A binder for this site on a putative pre-16S rRNA nuclease from Spiroplasma faces a mixed surface. Acidic side chains, which are costly to take out of water, lie among aromatic and aliphatic ones, spread over helices and a loop.

The target sequence is: MYRYIGLDIGSKTVGIAISEGYFATPHSTIRFNEFDFEEAIQKLKILFTENSFEKIIVGYPINMNGSIGHRADMVDDFIYLMINILLIDEKKIVKIDERLTTKMANNMMSASNFSIKDKKQNKDQIAAKFILDSFLNNLK

The starting design, a 65-residue minibinder that meets the site with two helices, is: QSLRRLFSSRILRRLRREYRRSLRRFLRASPEDAEEYRREFLRVAAEYRRALFEAREEEEAEEAQ

All structures and effects described here come from computational prediction of the interface, and none is measured. Each mutant is made from, and compared with, the best design so far, called the reference.

The first mutant changes the binder's leucine 12 to tyrosine and arginine 56 to aspartate. Leu12, in helix 1, rests against the target's His70, while Arg56, in helix 2, forms a salt bridge with its Glu34 and touches its Phe35. Predicted binding is about the same, and neither replacement is kept. Tyr12 hydrogen-bonds to target Asp73, and binder Arg24 to target Tyr80. Asp56 still touches Phe35 and sits near the like-charged Glu34, but pairs with target Arg71, so gains and losses may cancel.

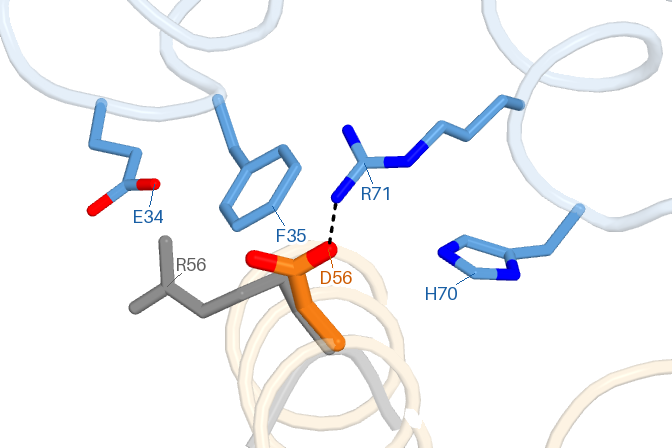
Arginine 56 to aspartate, with the old side chain gray, the new one orange, and target Glu34, Phe35, His70 and Arg71 blue. In every panel, a dashed line is a polar contact in that particular model; only those that persist from model to model count as bonds in the text.

Leucine 12 to alanine comes with arginine 20 to lysine. Leu12 contacts target His70; Arg20, also in helix 1, pairs with target Asp77 and lies against Tyr80. Predicted affinity falls sharply. The binder cannot be placed reliably, so its contacts are unknown, as is each replacement's share of the loss.

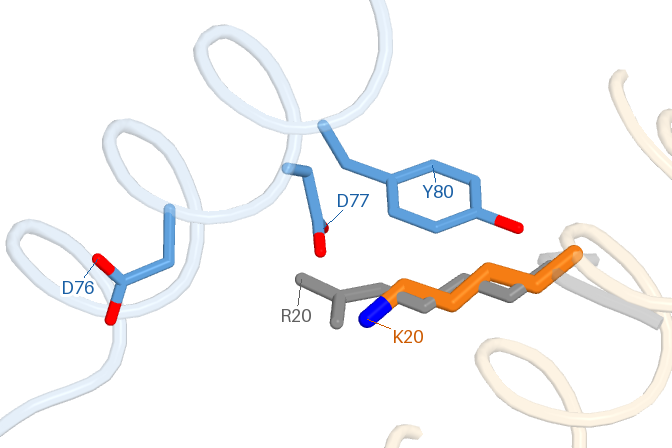
Arginine 20 to lysine, beside target Asp76, Asp77 and Tyr80.

In helix 2, phenylalanine 53 to tryptophan enlarges a ring that touches Phe35 in the target's loop. Computed binding goes down. No dependable arrangement emerges, but the bulkier indole may fit poorly against the loop.

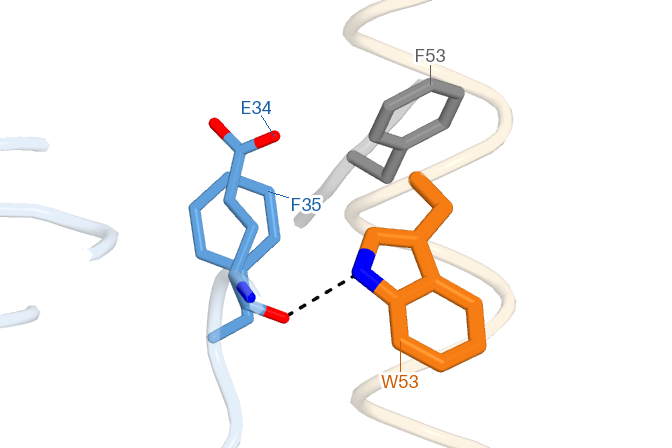
Phenylalanine 53 to tryptophan, near target Glu34 and Phe35.

Arginine 20 to lysine now appears alone, at the contact with target Asp77 and Tyr80. The modelled interaction gets weaker, and the binder's placement is uncertain. Since lysine preserves the charge, arginine probably contributes through shape too: its flat guanidinium group can hydrogen-bond to a carboxylate while lying against a ring.

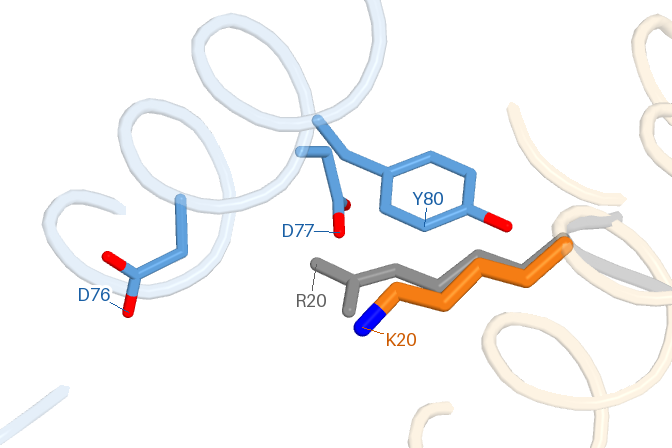
Arginine 20 to lysine, with target Asp76, Asp77 and Tyr80.

The next replacement is arginine 49 to glutamine. From helix 2, Arg49 forms salt bridges with the target's Asp36 and Glu38, leans on its Phe35 and Asp36, and hydrogen-bonds to the Phe35 backbone. Predicted binding is weaker. The new contacts cannot be read with confidence, though a neutral amide cannot make salt bridges, which this reference may depend on.

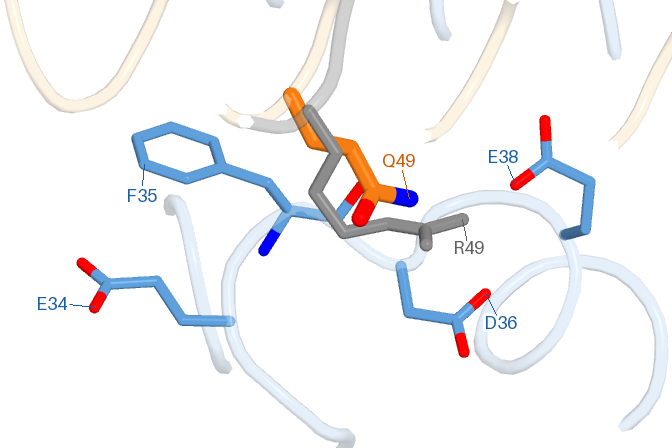
Arginine 49 to glutamine, facing target Glu34, Phe35, Asp36 and Glu38.

Arginine 16 to methionine is paired with phenylalanine 53 to methionine. Arg16, in helix 1, lies along target Asp73 and bridges to Asp77, while Phe53 meets target Phe35. Computed binding drops steeply, leaving no trustworthy model of the complex. Losing a positive charge beside two aspartates is a plausible cause, but the lost ring could also matter.

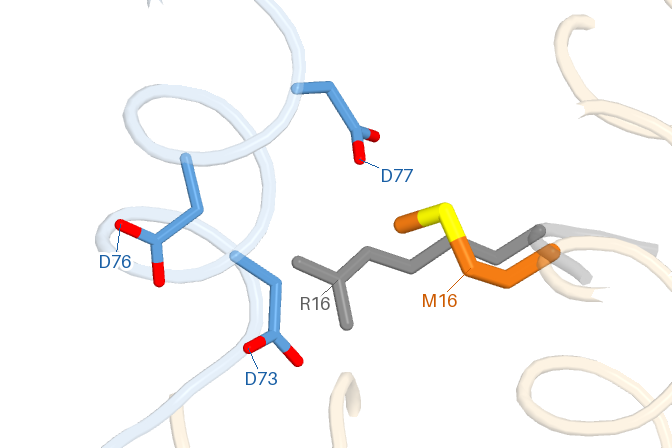
Arginine 16 to methionine, overlaid on the reference pose, with target Asp73, Asp76 and Asp77.

Tyrosine 19 to lysine alters a helix 1 residue that touches and hydrogen-bonds to target Glu38. The modelled interaction becomes much weaker, with no clear binding geometry. Although lysine complements the nearby acids, its flexible chain probably cannot substitute for a broad, rigid ring.

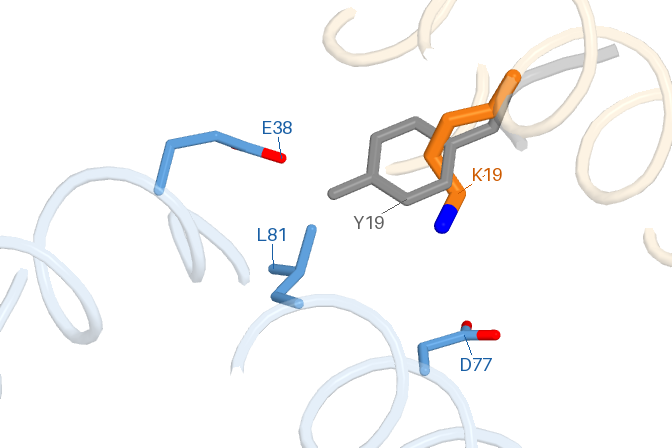
Tyrosine 19 to lysine, overlaid on the reference pose, with target Glu38, Asp77 and Leu81.

Another mutant combines arginine 16 to leucine with phenylalanine 53 to methionine, at the contacts with the target's Asp73 and Asp77 and with its Phe35, respectively. Predicted affinity falls a long way, and the complex is poorly defined. Leucine, like methionine, offers a carboxylate no polar partner, yet both Arg16 mutants also alter position 53, so neither isolates the arginine's role.

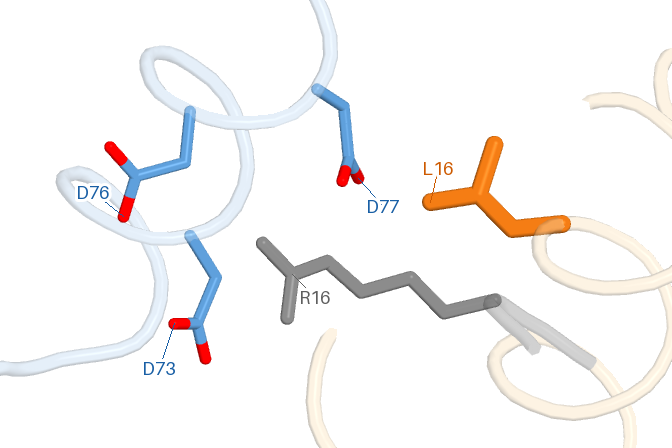
Arginine 16 to leucine, beside target Asp73, Asp76 and Asp77.

Leucine 52 to glutamate and glutamate 59 to arginine change helix 2 where it touches target Phe35 and His70, respectively. Predicted binding is far weaker, and no reliable contacts can be assigned. A new carboxylate near an acidic surface may be repelled, although the charge reversal at 59 could contribute.

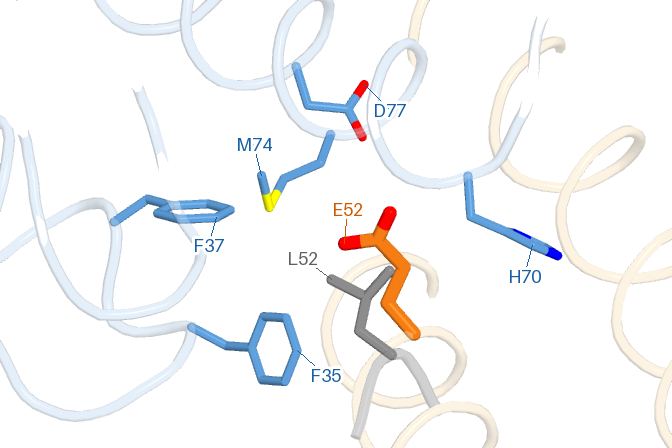
Leucine 52 to glutamate, among target Phe35, Phe37, His70, Met74 and Asp77.

Tyrosine 19 to tryptophan swaps the ring that lies against and hydrogen-bonds to target Glu38. Predicted affinity rises, and this mutant becomes the reference. Trp19 keeps a hydrogen bond to Glu38 and now presses against the target's Asp77, Tyr80 and Leu81. The indole probably helps by combining a hydrogen-bond donor with enough nonpolar surface to reach that helix.

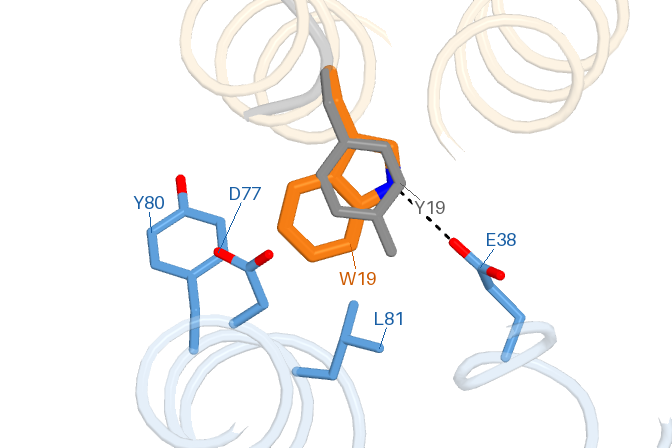
Tyrosine 19 to tryptophan, with target Glu38, Asp77, Tyr80 and Leu81.

With Trp19 in place, arginine 49 to glutamine again replaces the salt-bridge partner of target Asp36 and Glu38. Computed binding goes down. Gln49 still rests on target Phe35 and Asp36, but the salt bridges are gone, which suggests that the missing charge is the cost here.

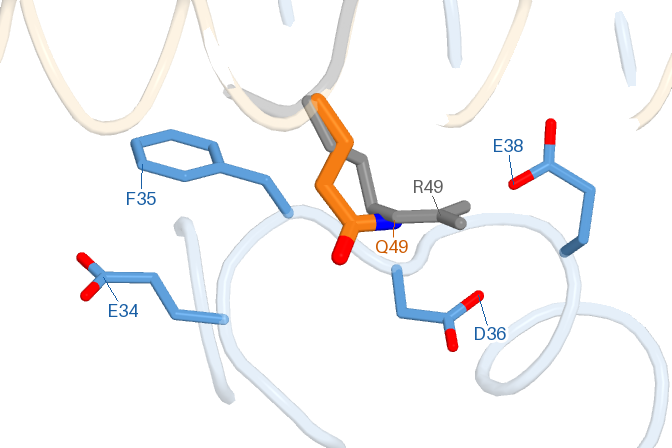
Arginine 49 to glutamine, near target Glu34, Phe35, Asp36 and Glu38.

Arginine 49 to glutamine is then joined by glutamate 59 to aspartate. Arg49 pairs with the same two acids, and in this reference Glu59 hydrogen-bonds to target His70. The modelled interaction weakens. Gln49 keeps its packing without the salt bridges, and the shorter Asp59 only grazes His70. Because Gln49 alone already causes a decline, any added cost of Asp59 is unclear.

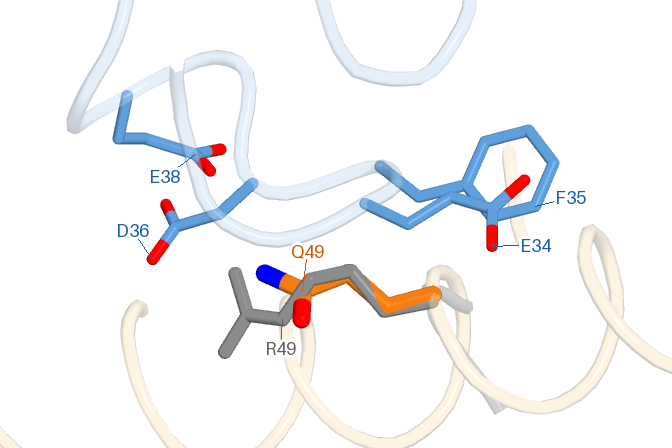
Arginine 49 to glutamine, alongside target Glu34, Phe35, Asp36 and Glu38.

Alanine 45 to tyrosine and leucine 52 to tyrosine add two rings to helix 2, where Ala45 scarcely reaches target Glu38 and Leu52 touches target Phe35. Predicted affinity drops sharply. The docking is too uncertain to interpret, but one or both rings may crowd the interface.

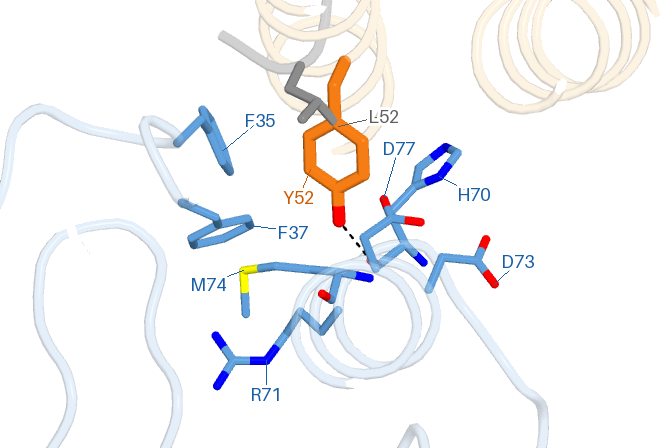
Leucine 52 to tyrosine, with target residues including Phe35, Phe37, Met74 and Asp77.

Glutamine 1 to methionine accompanies leucine 52 to glutamine. Gln1, in the binder's terminal loop, makes no lasting target contact, whereas Leu52 sits against target Phe35. Predicted binding is stronger, and both replacements enter the reference. Met1 likewise finds no steady partner, Gln52 retains the Phe35 contact, and binder Leu23 gains one with target Ile85. A neutral amide may suit these partly polar surroundings, but the contacts do not clearly explain the gain or assign it to either change.

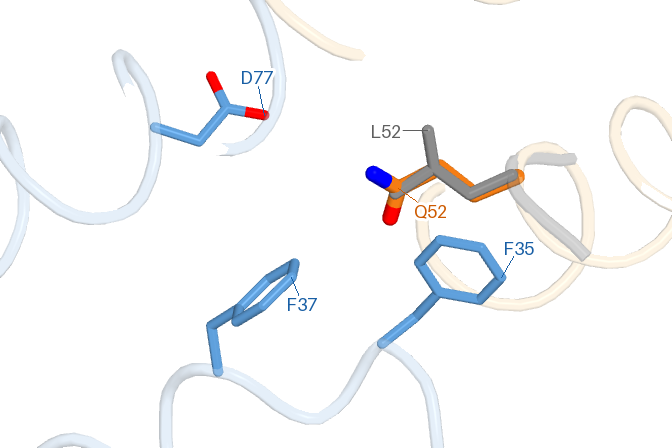
Leucine 52 to glutamine, beside target Phe35, Phe37 and Asp77.

Glutamine 52 to phenylalanine puts a ring at that same contact with target Phe35. Computed binding declines. Phe52 touches both Phe35 and target Met74, so the added contact does not account for the outcome. A bulky ring may be awkward here, which would also fit the tyrosine mutant.

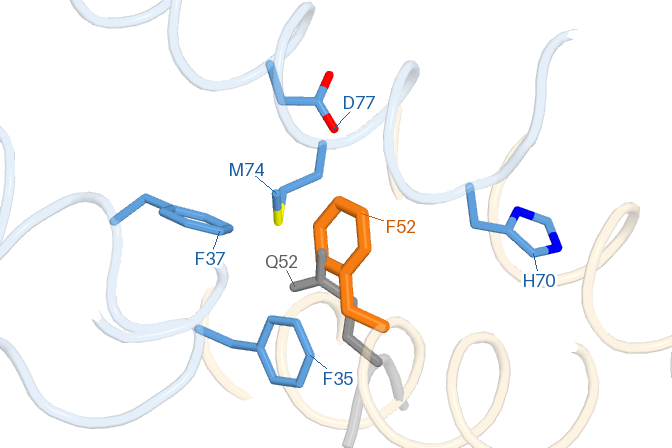
Glutamine 52 to phenylalanine, among target Phe35, Phe37, His70, Met74 and Asp77.

Arginine 24 to glutamine is combined with phenylalanine 53 to leucine. In the reference, Arg24 in helix 1 hydrogen-bonds to target Tyr80, and Phe53 leans on target Phe35. The modelled interaction gets stronger, and both are carried forward. Gln24 hydrogen-bonds to the target's Tyr80 and Asn84, while Leu53 fits against its Glu34 and Phe35. The extra hydrogen bond, an easier fit at the loop, or both could be responsible.

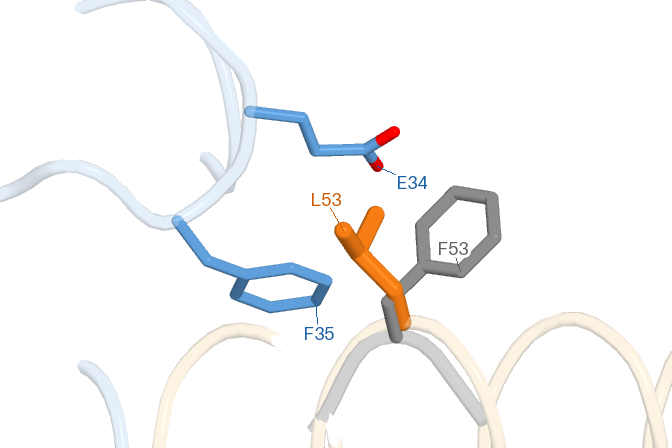
Phenylalanine 53 to leucine, against target Glu34 and Phe35.

Leucine 27 to valine comes with arginine 49 to glutamine. Leu27, in helix 1, touches target Asn84, and Arg49 bridges to target Asp36 and Glu38. Predicted affinity is essentially unchanged, so the reference stands. Val27 keeps the Asn84 contact, and Gln49 lies on target Phe35 and Asp36 while hydrogen-bonding to the Glu34 backbone. Binder Leu23 and Ala45 gain contacts with target Asn84 and Glu38, respectively. These additions may offset the lost salt bridges.

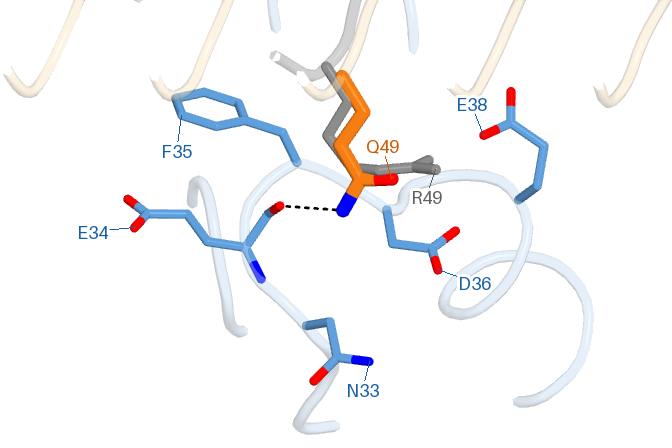
Arginine 49 to glutamine, with target Asn33, Glu34, Phe35, Asp36 and Glu38.

Tryptophan 19 to methionine is paired with arginine 49 to glutamine. Trp19 spans target Glu38, Asp77, Tyr80 and Leu81, and Arg49 pairs with target Asp36 and Glu38. Computed binding goes far down, and the binder has no well-defined placement. Methionine lacks both the ring and its hydrogen-bond donor, so Glu38 may lose two partners at once, though the individual effects cannot be separated.

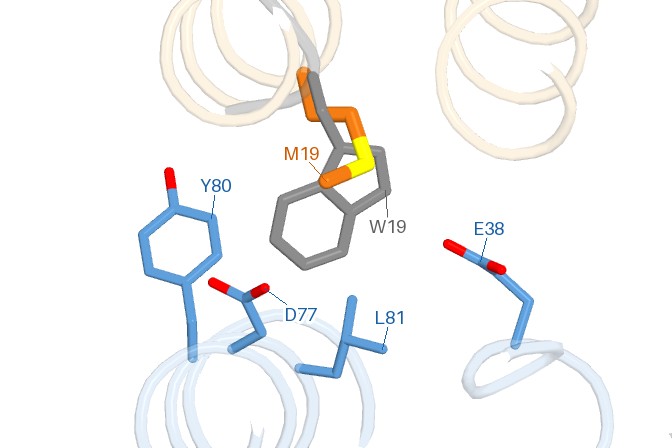
Tryptophan 19 to methionine, overlaid on the reference pose, with target Glu38, Asp77, Tyr80 and Leu81.

The best design overall carries glutamine 1 to methionine, tyrosine 19 to tryptophan, arginine 24 to glutamine, leucine 52 to glutamine and phenylalanine 53 to leucine. Its predicted binding is far stronger than that of the start, and its interface is modelled with confidence.

Its sequence is: MSLRRLFSSRILRRLRREWRRSLQRFLRASPEDAEEYRREFLRVAAEYRRAQLEAREEEEAEEAQ

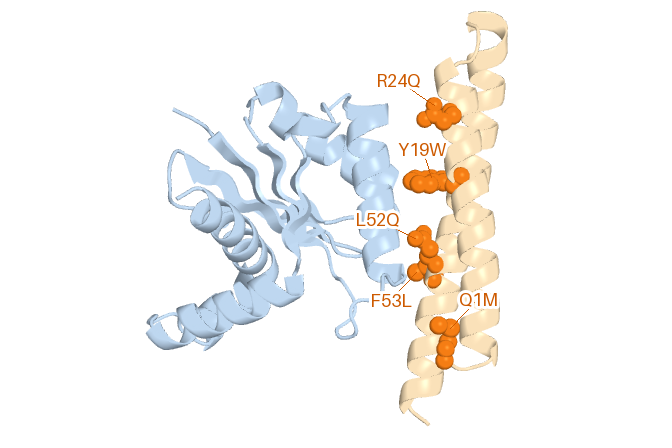
The final complex, with the target pale blue, the binder pale orange, and side chains that differ from the start as orange spheres.

On binder helix 1, the predictions favor a large aromatic hydrogen-bond donor at 19, where tryptophan links target Glu38 with Asp77, Tyr80 and Leu81. They favor arginine over lysine at 20, facing target Asp77, and, less directly, arginine at 16, facing Asp73 and Asp77. Binder Leu23, Gln24 and Leu27 cover target Tyr80 and Asn84.

On helix 2, they generally favor arginine at 49 for target Asp36 and Glu38, although glutamine is tolerated in the mutant carrying Val27. Medium-sized, uncharged side chains at 52 and 53 appear to suit target Phe35, with the caution that Gln52 and Leu53, like Gln24, arrive in paired replacements. Binder Phe41 and Tyr48, never varied, meet target Glu38 and Asp77, and binder Arg56 pairs with target Glu34. The predictions argue against losing the ring at 19, phenylalanine at 52 and tryptophan at 53, and, from double mutants only, against nonpolar residues at 16, glutamate at 52, and tyrosines at 45 and 52.